# Loop mutations in a nanobody against biphenyl 2,3-dioxygenase

The starting design was a 121-residue nanobody (VHH) with no settled way of sitting on its target, a bacterial biphenyl 2,3-dioxygenase sequence that may represent a single domain. All structures and binding effects described here came from computation, and none was measured.

Target: MTEATDFVTVAPAADLPPGERLVFEYGRHWVVVFNVDGEYYAIEDCCTHEEYPLSEGTLRGYSIECAKHGANFDIRTGEVLAPPAIIPVKTYPVRIQDGQIQVAVPG

Starting nanobody: QVQLVESGGGMVQPGGSLRLSCAASGFDFSVFLMSWVRRAPGKGPEWVSTIRTSSGGTSYADSVKGRFTISRDNAKNTLYLQMNSLKPEDTALYYCARVASRYSGGKFSHWGQGTQVTVSS

The predicted pose of the binder on its target:
Amino acid sequence: MTEATDFVTVAPAADLPPGERLVFEYGRHWVVVFNVDGEYYAIEDCCTHEEYPLSEGTLRGYSIECAKHGANFDIRTGEVLAPPAIIPVKTYPVRIQDGQIQVAVPG
Amino acid sequence: QVQLVESGGGMVQPGGSLRLSCAASGFDFSVFLMSWVRRAPGKGPEWVSTIRTSSGGTSYADSVKGRFTISRDNAKNTLYLQMNSLKPEDTALYYCARVASRYSGGKFSHWGQGTQVTVSS
Repeated sequence: MTEATDFVTVAPAADLPPGERLVFEYGRHWVVVFNVDGEYYAIEDCCTHEEYPLSEGTLRGYSIECAKHGANFDIRTGEVLAPPAIIPVKTYPVRIQDGQIQVAVPG
Repeated sequence: QVQLVESGGGMVQPGGSLRLSCAASGFDFSVFLMSWVRRAPGKGPEWVSTIRTSSGGTSYADSVKGRFTISRDNAKNTLYLQMNSLKPEDTALYYCARVASRYSGGKFSHWGQGTQVTVSS
């Protein structure tokens, strides 16, 4: 069984400075990319508790807090760090190639 | 670098039509939601319409529903706004904007310079 996950070239890295985030849609997925001091992480932009966009939340270190009900997720692993969520959020590989942000998102 | 360039504005009589275009470059247009936002003289920005990455997901401000149609051609990196039954209150500078959040809170990461639409008799 062959599964194809292509890297999507989203935007120039300059478009996402440190401390900032970028949101895009590919297929049925909403994805937020965070730049944390030159480290890039991508997660599904959807709190698993109530489907609120995580991109609207507060990032403290690697913990993104959902603005709706305060669930926290680790942006590196997708793991739940604080209730009310109980299901991890999906993460996506990110790379910078030729100055471009690329994210592996299933189509 | 990210660029958005609007065109197609002009002067038109009430009841007339215009088609606005926005040429996008410097990013993958096909994975971003796009909006039209307008600014009337002496007023703040007013959201007009948003389109998802496919042409099926559209939304409109109540003031333009039934008269304006947003569309996109991802192969041409172009966003469109077909404006019909134009009214004097539609007079504004129309901006193409890249949406920064899927929530309809009006957050935009990039804007064009705008194209002027003037509706007067």

Residues are numbered sequentially along each chain, without an antibody numbering scheme. Each mutant was compared with the parent sequence, meaning the best design up to that point.

## CDR1 and the middle of CDR3

The model said that tyrosine in place of Leu33, in the binder's CDR1, weakened the interface. The mutation exchanged a branched aliphatic side chain for a larger ring, but neither version could be placed reliably on the target, so no particular contact explained the loss.

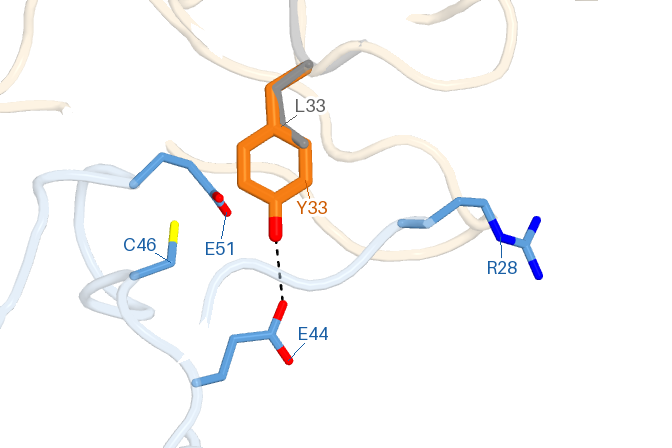
Tyrosine (orange) in place of Leu33 (gray), with the old binder laid onto the new pose and target Arg28, Glu44, Cys46 and Glu51 in blue. Each close-up shows one of several predicted models, with close polar atoms joined by dashes; a bond that most other predictions lack is treated as absent in the text.

The binder with tyrosine in place of Gly26 was predicted to match the parent sequence. Adding a ring at the start of CDR1 left the docking as uncertain as before, and the glycine stayed.

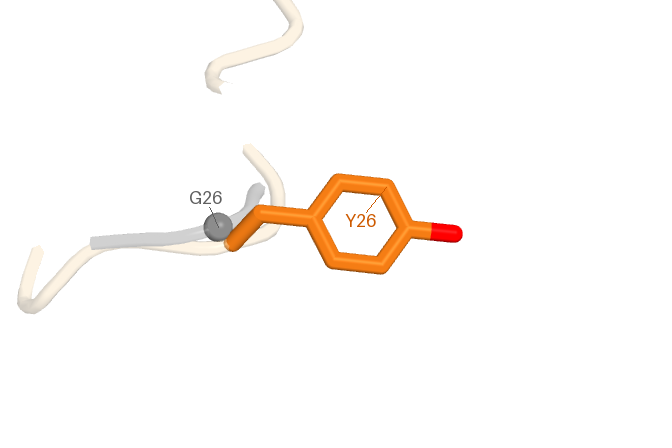
Tyrosine in place of Gly26, with no target residue near enough to be drawn.

Once tyrosine was introduced in place of Arg102, in CDR3, the nanobody became a weaker binder in the model. A flexible, positively charged side chain had given way to a neutral aromatic one, though without a dependable pose the cause of the drop remained open.

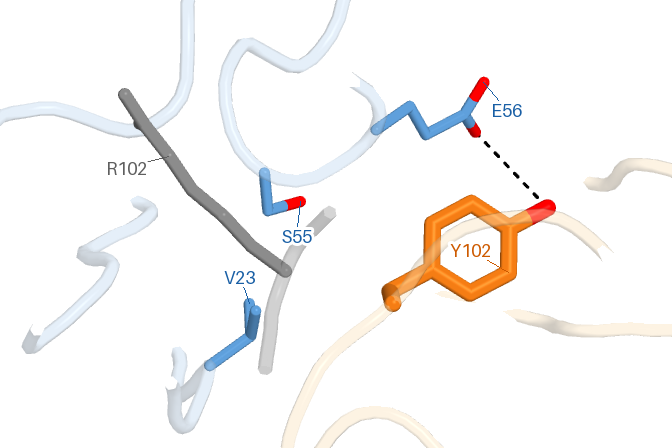
Tyrosine in place of Arg102, with the old binder laid onto the new pose near target Val23, Ser55 and Glu56.

In terms of predicted binding, phenylalanine in place of Arg102 was a step backward from the parent sequence. This mutant also lacked a clear orientation. Since both rings fared worse than arginine in this background, the tyrosine hydroxyl was unlikely to have been the whole problem.

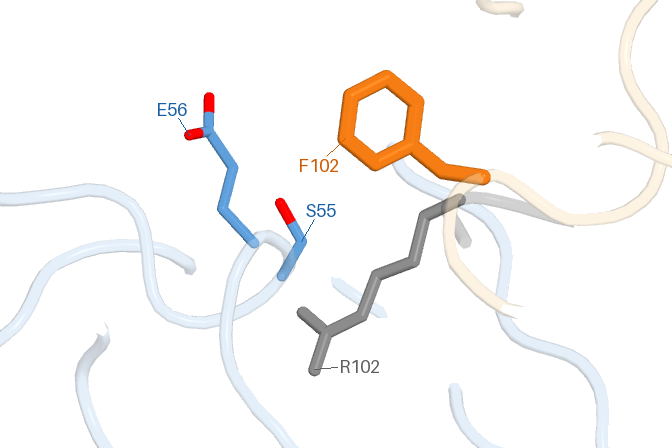
Phenylalanine in place of Arg102, with the old binder laid onto the new pose near target Ser55 and Glu56.

The model suggested that lysine in place of Val31 left affinity lower than before. The mutation put a long, charged side chain where CDR1 had a compact hydrophobic one. The complex remained too poorly defined to interpret, and valine was kept.

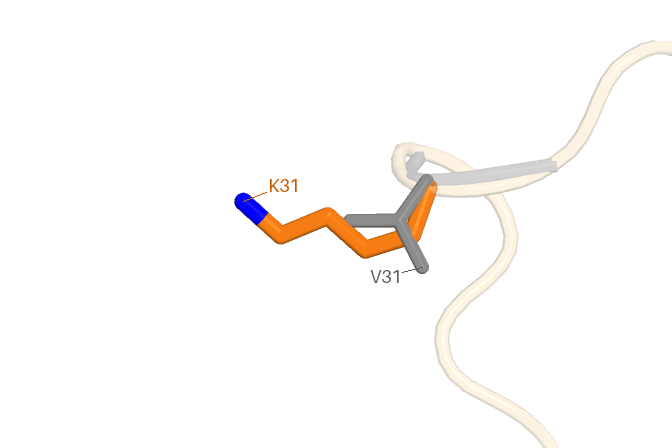
Lysine in place of Val31, with the old binder laid onto the new pose and no target residue close enough to draw.

## The end of CDR3, then CDR1 and CDR2

According to the model, arginine in place of Lys107 left the interface about as strong as it had been. The new CDR3 side chain kept the positive charge and only grazed target Arg21, an encounter between like charges that would be expected to offer little. It was not carried forward.

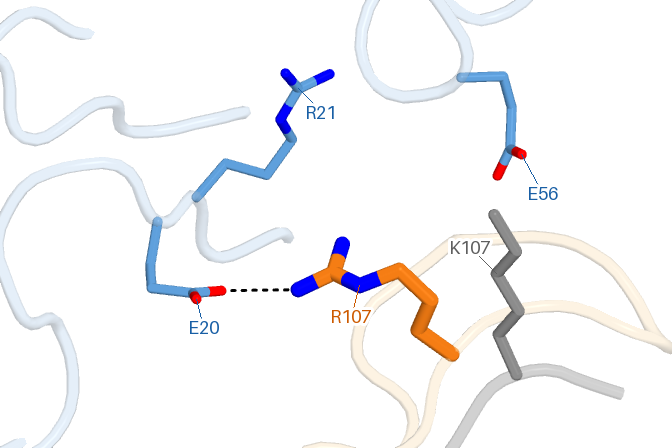
Arginine in place of Lys107, with target Glu20, Arg21 and Glu56.

The binder with tyrosine in place of His110 was predicted to underperform the parent sequence. Neither residue at this position near the end of CDR3 gave a trustworthy pose, so the contacts offered no explanation. The parent was still the starting design.

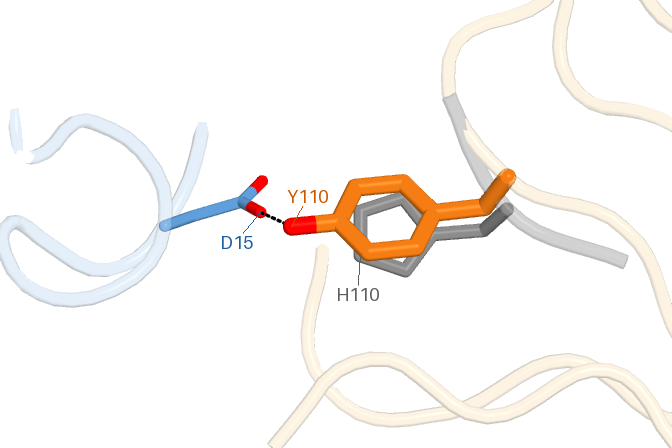
Tyrosine in place of His110, with target Asp15.

Once threonine was introduced in place of Asp28, the nanobody became a far tighter binder in the model. Where the parent had no defined placement, this mutant set CDR1 against a target strand. Thr28 hydrogen-bonded to the backbone of target Thr9 and Val10, rested against Val10, and made a main-chain hydrogen bond with that same valine.

An aspartate there would probably face backbone carbonyls to which it could not donate a hydrogen bond, and would be costly to strip of water. Threonine offers a donor hydroxyl, a methyl group for packing and a preference for extended backbone. This mutant became the parent sequence.

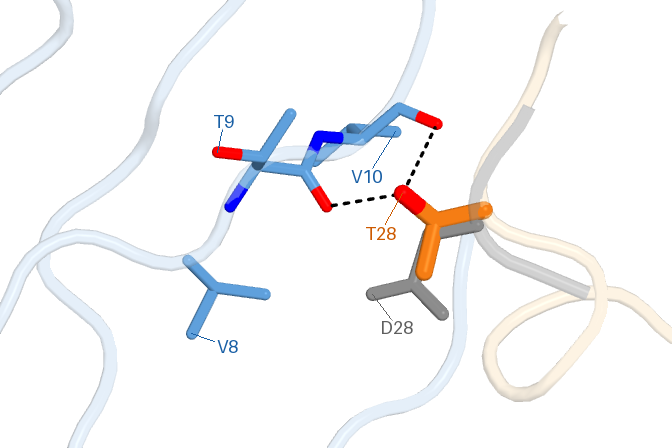
Threonine in place of Asp28, with target Val8, Thr9 and Val10.

For computed binding, lysine in place of Thr53, in CDR2, was a step back from the new parent. The threonine had lain against target Glu25 and hydrogen-bonded to it, whereas lysine merely brushed target Glu25, Tyr26 and Gly27. Despite the opposite charges, no salt bridge formed with Glu25, perhaps because lysine was too long for so close a partner. A new salt bridge between binder Arg102 and target Asp45 did not make up the difference.

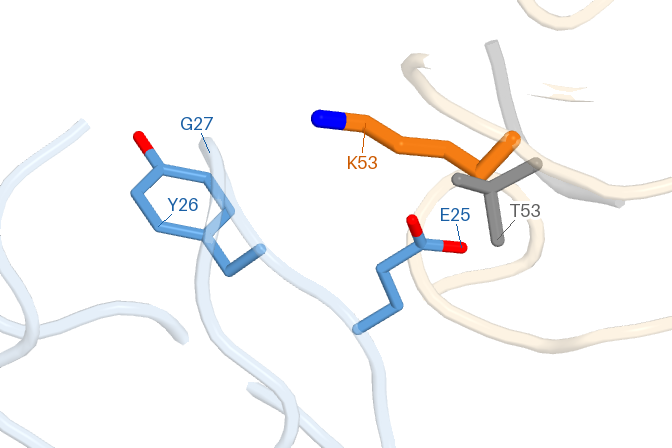
Lysine in place of Thr53, with target Glu25, Tyr26 and Gly27.

## CDR3 and CDR1 around target Pro53 and Phe24

The model suggested that isoleucine in place of Tyr103 left affinity higher than before. The CDR3 tyrosine had packed against target Tyr52 and Pro53, and isoleucine kept both while also reaching target Glu56. Elsewhere, binder Arg102 gained a salt bridge with target Asp45, and the Thr28 side chain lost its hydrogen bond to the backbone of target Val10.

The smaller, branched residue may have let CDR3 settle more snugly, though that could not be separated from the other shifts. The mutation was carried forward, so the parent now held both Thr28 and Ile103.

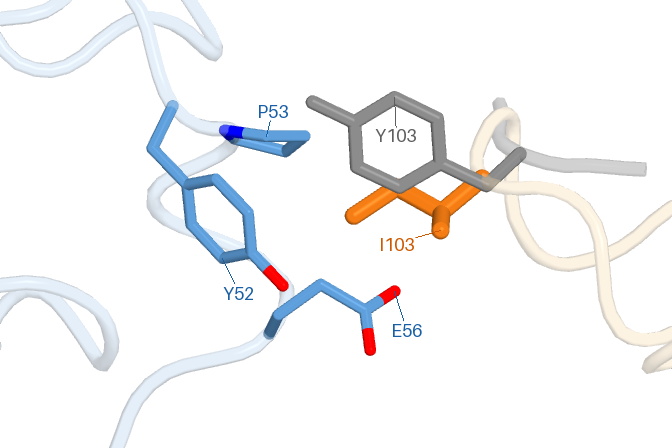
Isoleucine in place of Tyr103, with target Tyr52, Pro53 and Glu56.

The model said that tyrosine in place of Phe32 greatly weakened the interface. This CDR1 phenylalanine had occupied a hydrophobic patch formed by target Val10, Leu22 and Phe24. Tyrosine kept those contacts and added a hydrogen bond to the Val10 backbone, but binder Thr28 lost its main-chain bond with Val10, and binder Phe27 came away from target Ala11.

Making room for the hydroxyl apparently pushed CDR1 out of position along the strand. New contacts from binder Leu33 to target Glu25, and from binder Arg102 to the backbone of target Glu51, did not compensate.

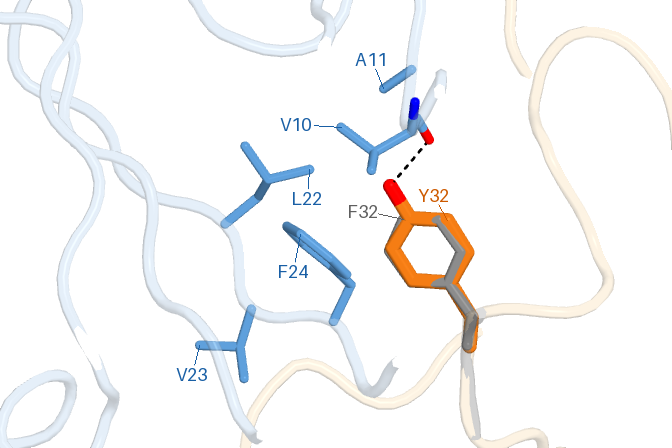
Tyrosine in place of Phe32, with target Val10, Ala11, Leu22, Val23 and Phe24.

The binder with glycine in place of Arg102 was predicted to fall far short of the parent sequence. Arginine had stretched across target Trp30 and Pro53 and engaged target Asp45 through both a salt bridge and a hydrogen bond to its backbone. Glycine made only glancing contact with target Val23, Ser55 and Glu56.

The effects spread, with binder Phe32 leaving target Phe24, Ser101 losing its hydrogen bond to target Glu56, and Ile103 leaving target Tyr52. Removing the side chain and freeing the backbone probably unseated more than CDR3 alone.

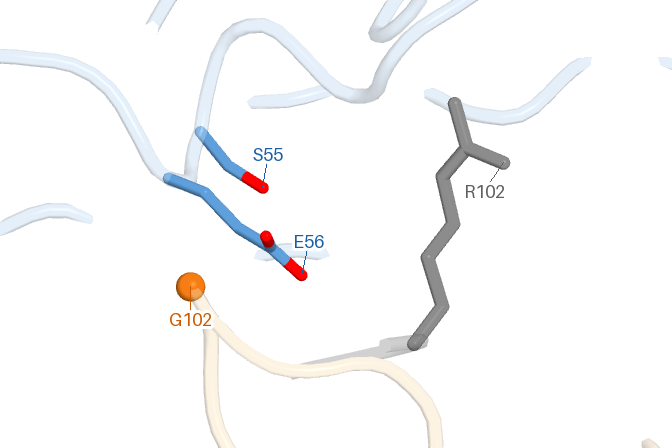
Glycine in place of Arg102, with the old binder laid onto the new pose near target Ser55 and Glu56.

With glutamate introduced in place of Val31, the nanobody became a much weaker binder in the model. Valine had leaned on target Phe24 while its main chain hydrogen-bonded with that of target Glu25, and the mutant could no longer be docked with confidence. A charge seemed poorly suited to this nonpolar contact, which would also fit the earlier lysine result.

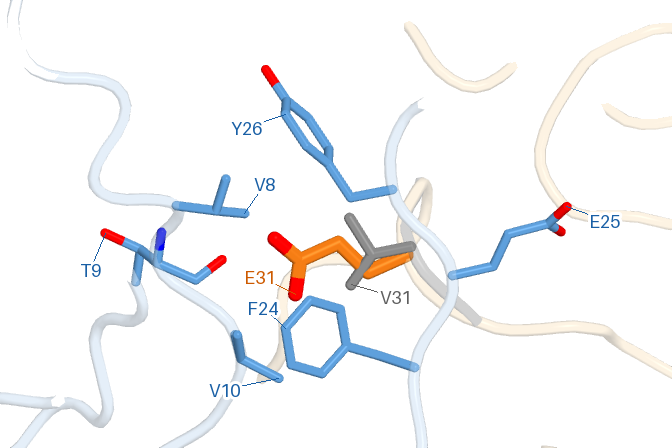
Glutamate in place of Val31, with the mutant laid onto the earlier design's pose near target Val10, Phe24 and Glu25.

## Around target Glu56, Glu25 and Trp30

In terms of predicted binding, leucine in place of Ser101 was neither a gain nor a loss. The serine's hydrogen bond to target Glu56 gave way to packing against target Ser55 and Glu56. Further along CDR3, the backbones of Arg102 and Ile103 picked up hydrogen bonds to Glu56, and Arg102 met target Val23. The exchange looked roughly even, and the parent kept serine.

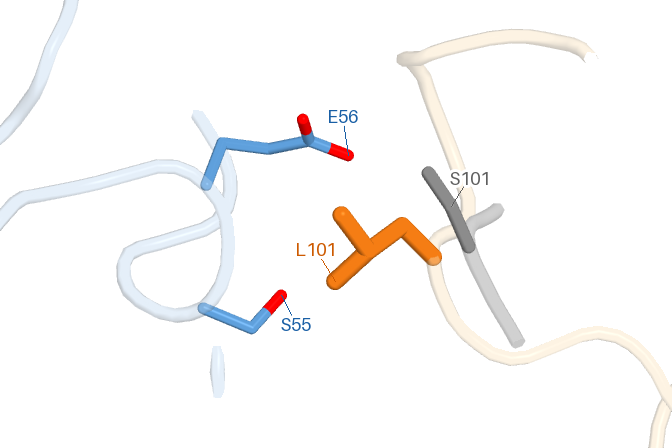
Leucine in place of Ser101, with target Ser55 and Glu56.

The model suggested that aspartate in place of Val31 left affinity far lower than before. As with glutamate, the pose in which valine met target Phe24 and Glu25 gave way to an uncertain one. All three charged replacements had now done worse than valine, pointing to a need for neutral packing here. The acids may also have been repelled by target Glu25.

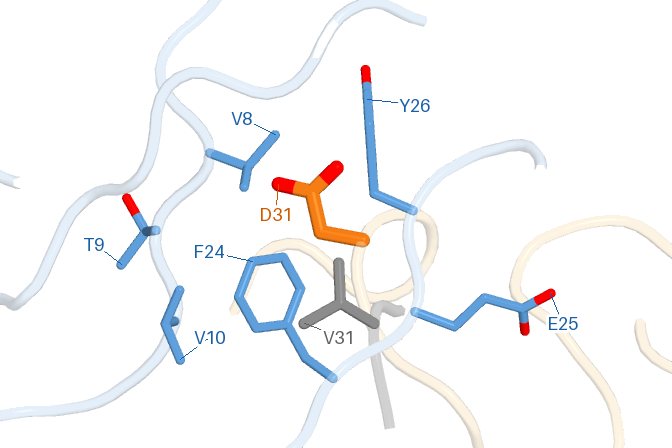
Aspartate in place of Val31, with target Val8, Thr9, Val10, Phe24, Glu25 and Tyr26.

By the model's account, phenylalanine in place of Arg52 weakened the interface severely. The CDR2 arginine had formed a salt bridge with target Glu25, while the ring lay against target Trp30 instead. Binder Val2 gained contact with target Asp15, and Thr28 recovered its side-chain bond to the backbone of target Val10. These additions seemed a poor trade for leaving Glu25 without its positive partner.

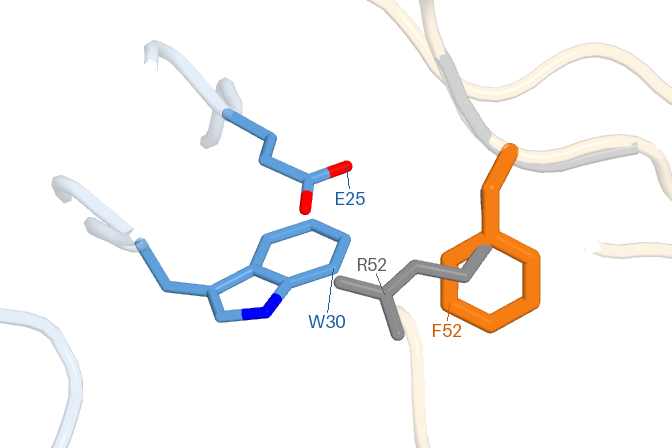
Phenylalanine in place of Arg52, with target Glu25 and Trp30.

The binder with proline in place of Arg102 was predicted to underperform the parent sequence. Proline preserved the packing against target Trp30 and Pro53 but gave up both polar links to target Asp45. The loss was smaller than with glycine, suggesting that nonpolar contact supplied a good part of this position's value.

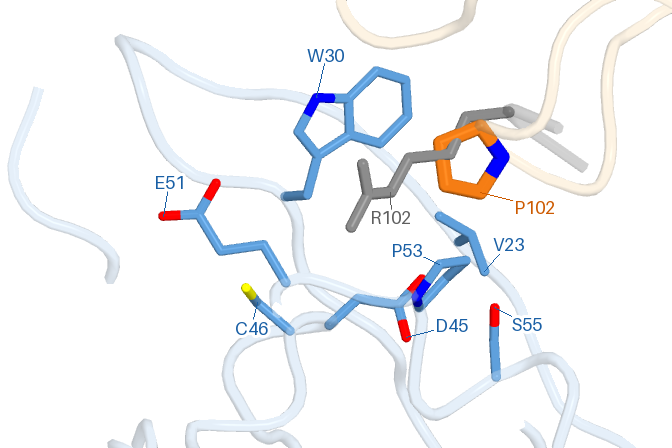
Proline in place of Arg102, with target residues including Val23, Trp30, Asp45 and Pro53.

Once phenylalanine was introduced in place of Arg102, now alongside Thr28 and Ile103, the nanobody was modelled as neither a tighter nor a weaker binder. The polar links to target Asp45 and the contact with Pro53 disappeared, but the ring packed against target Val23, Phe24, Trp30 and Asp45. In CDR1, Thr28 regained its bond to the backbone of target Val10, Val31 reached that valine too, and Leu33 shifted from target Trp30 to Glu25.

Broader packing plausibly made up for the missing charge. The same mutation had been unfavorable in the starting design, so its effect appeared to depend on the rest of the binder. Arginine was retained.

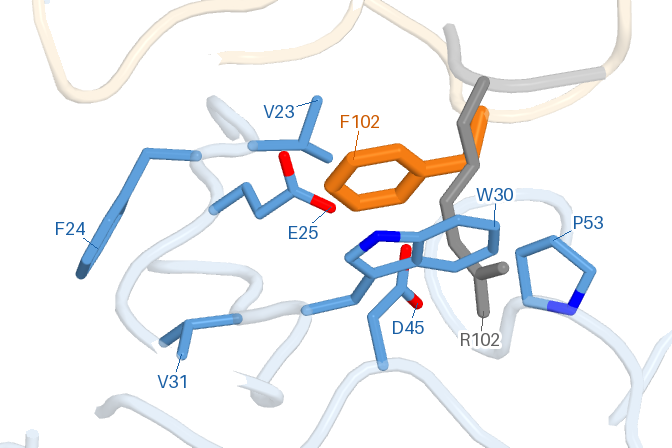
Phenylalanine in place of Arg102, with target residues including Val23, Phe24, Trp30, Asp45 and Pro53.

## The interface as a whole

The best design in the series carried threonine in place of Asp28 and isoleucine in place of Tyr103. Its predicted binding was far better than that of the start, and its interface was modelled with moderate confidence.

Final nanobody: QVQLVESGGGMVQPGGSLRLSCAASGFTFSVFLMSWVRRAPGKGPEWVSTIRTSSGGTSYADSVKGRFTISRDNAKNTLYLQMNSLKPEDTALYYCARVASRISGGKFSHWGQGTQVTVSS

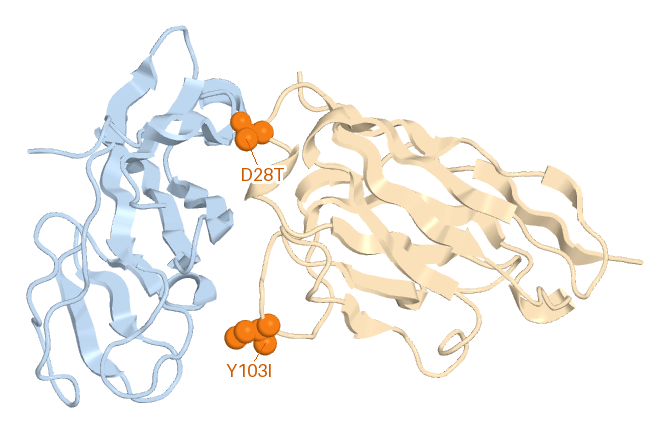
The whole final complex, with the target in pale blue, the binder in pale orange, and the binder's Thr28 and Ile103 side chains as orange spheres.

The predictions favored a CDR1 that made main-chain hydrogen bonds with target Val10 and Glu25 and covered the neighboring hydrophobic surface. That meant a small hydrogen-bond donor such as threonine at binder position 28, a compact nonpolar residue at 31 and phenylalanine at 32. Binder Phe27 and Leu33 flanked these, against target Ala11 and Trp30 respectively.

They also favored positive or polar partners for the target's acids. Binder Arg52 and Thr53 served target Glu25, binder Arg98 and His110 served target Asp15, and binder Lys107 and Ser101 served target Glu56, although leucine did about as well at 101. Position 102 did best with a large side chain reaching target Trp30, either arginine or, in the final background, phenylalanine. At 103, isoleucine was preferred to tyrosine against target Tyr52 and Pro53.

The changes most clearly disfavored in the predictions were aspartate at binder position 28, a charge at 31 (above all a negative one), an added hydroxyl at 32, phenylalanine in place of Arg52 and glycine at 102. Lysine at 53 and proline at 102 carried smaller predicted costs.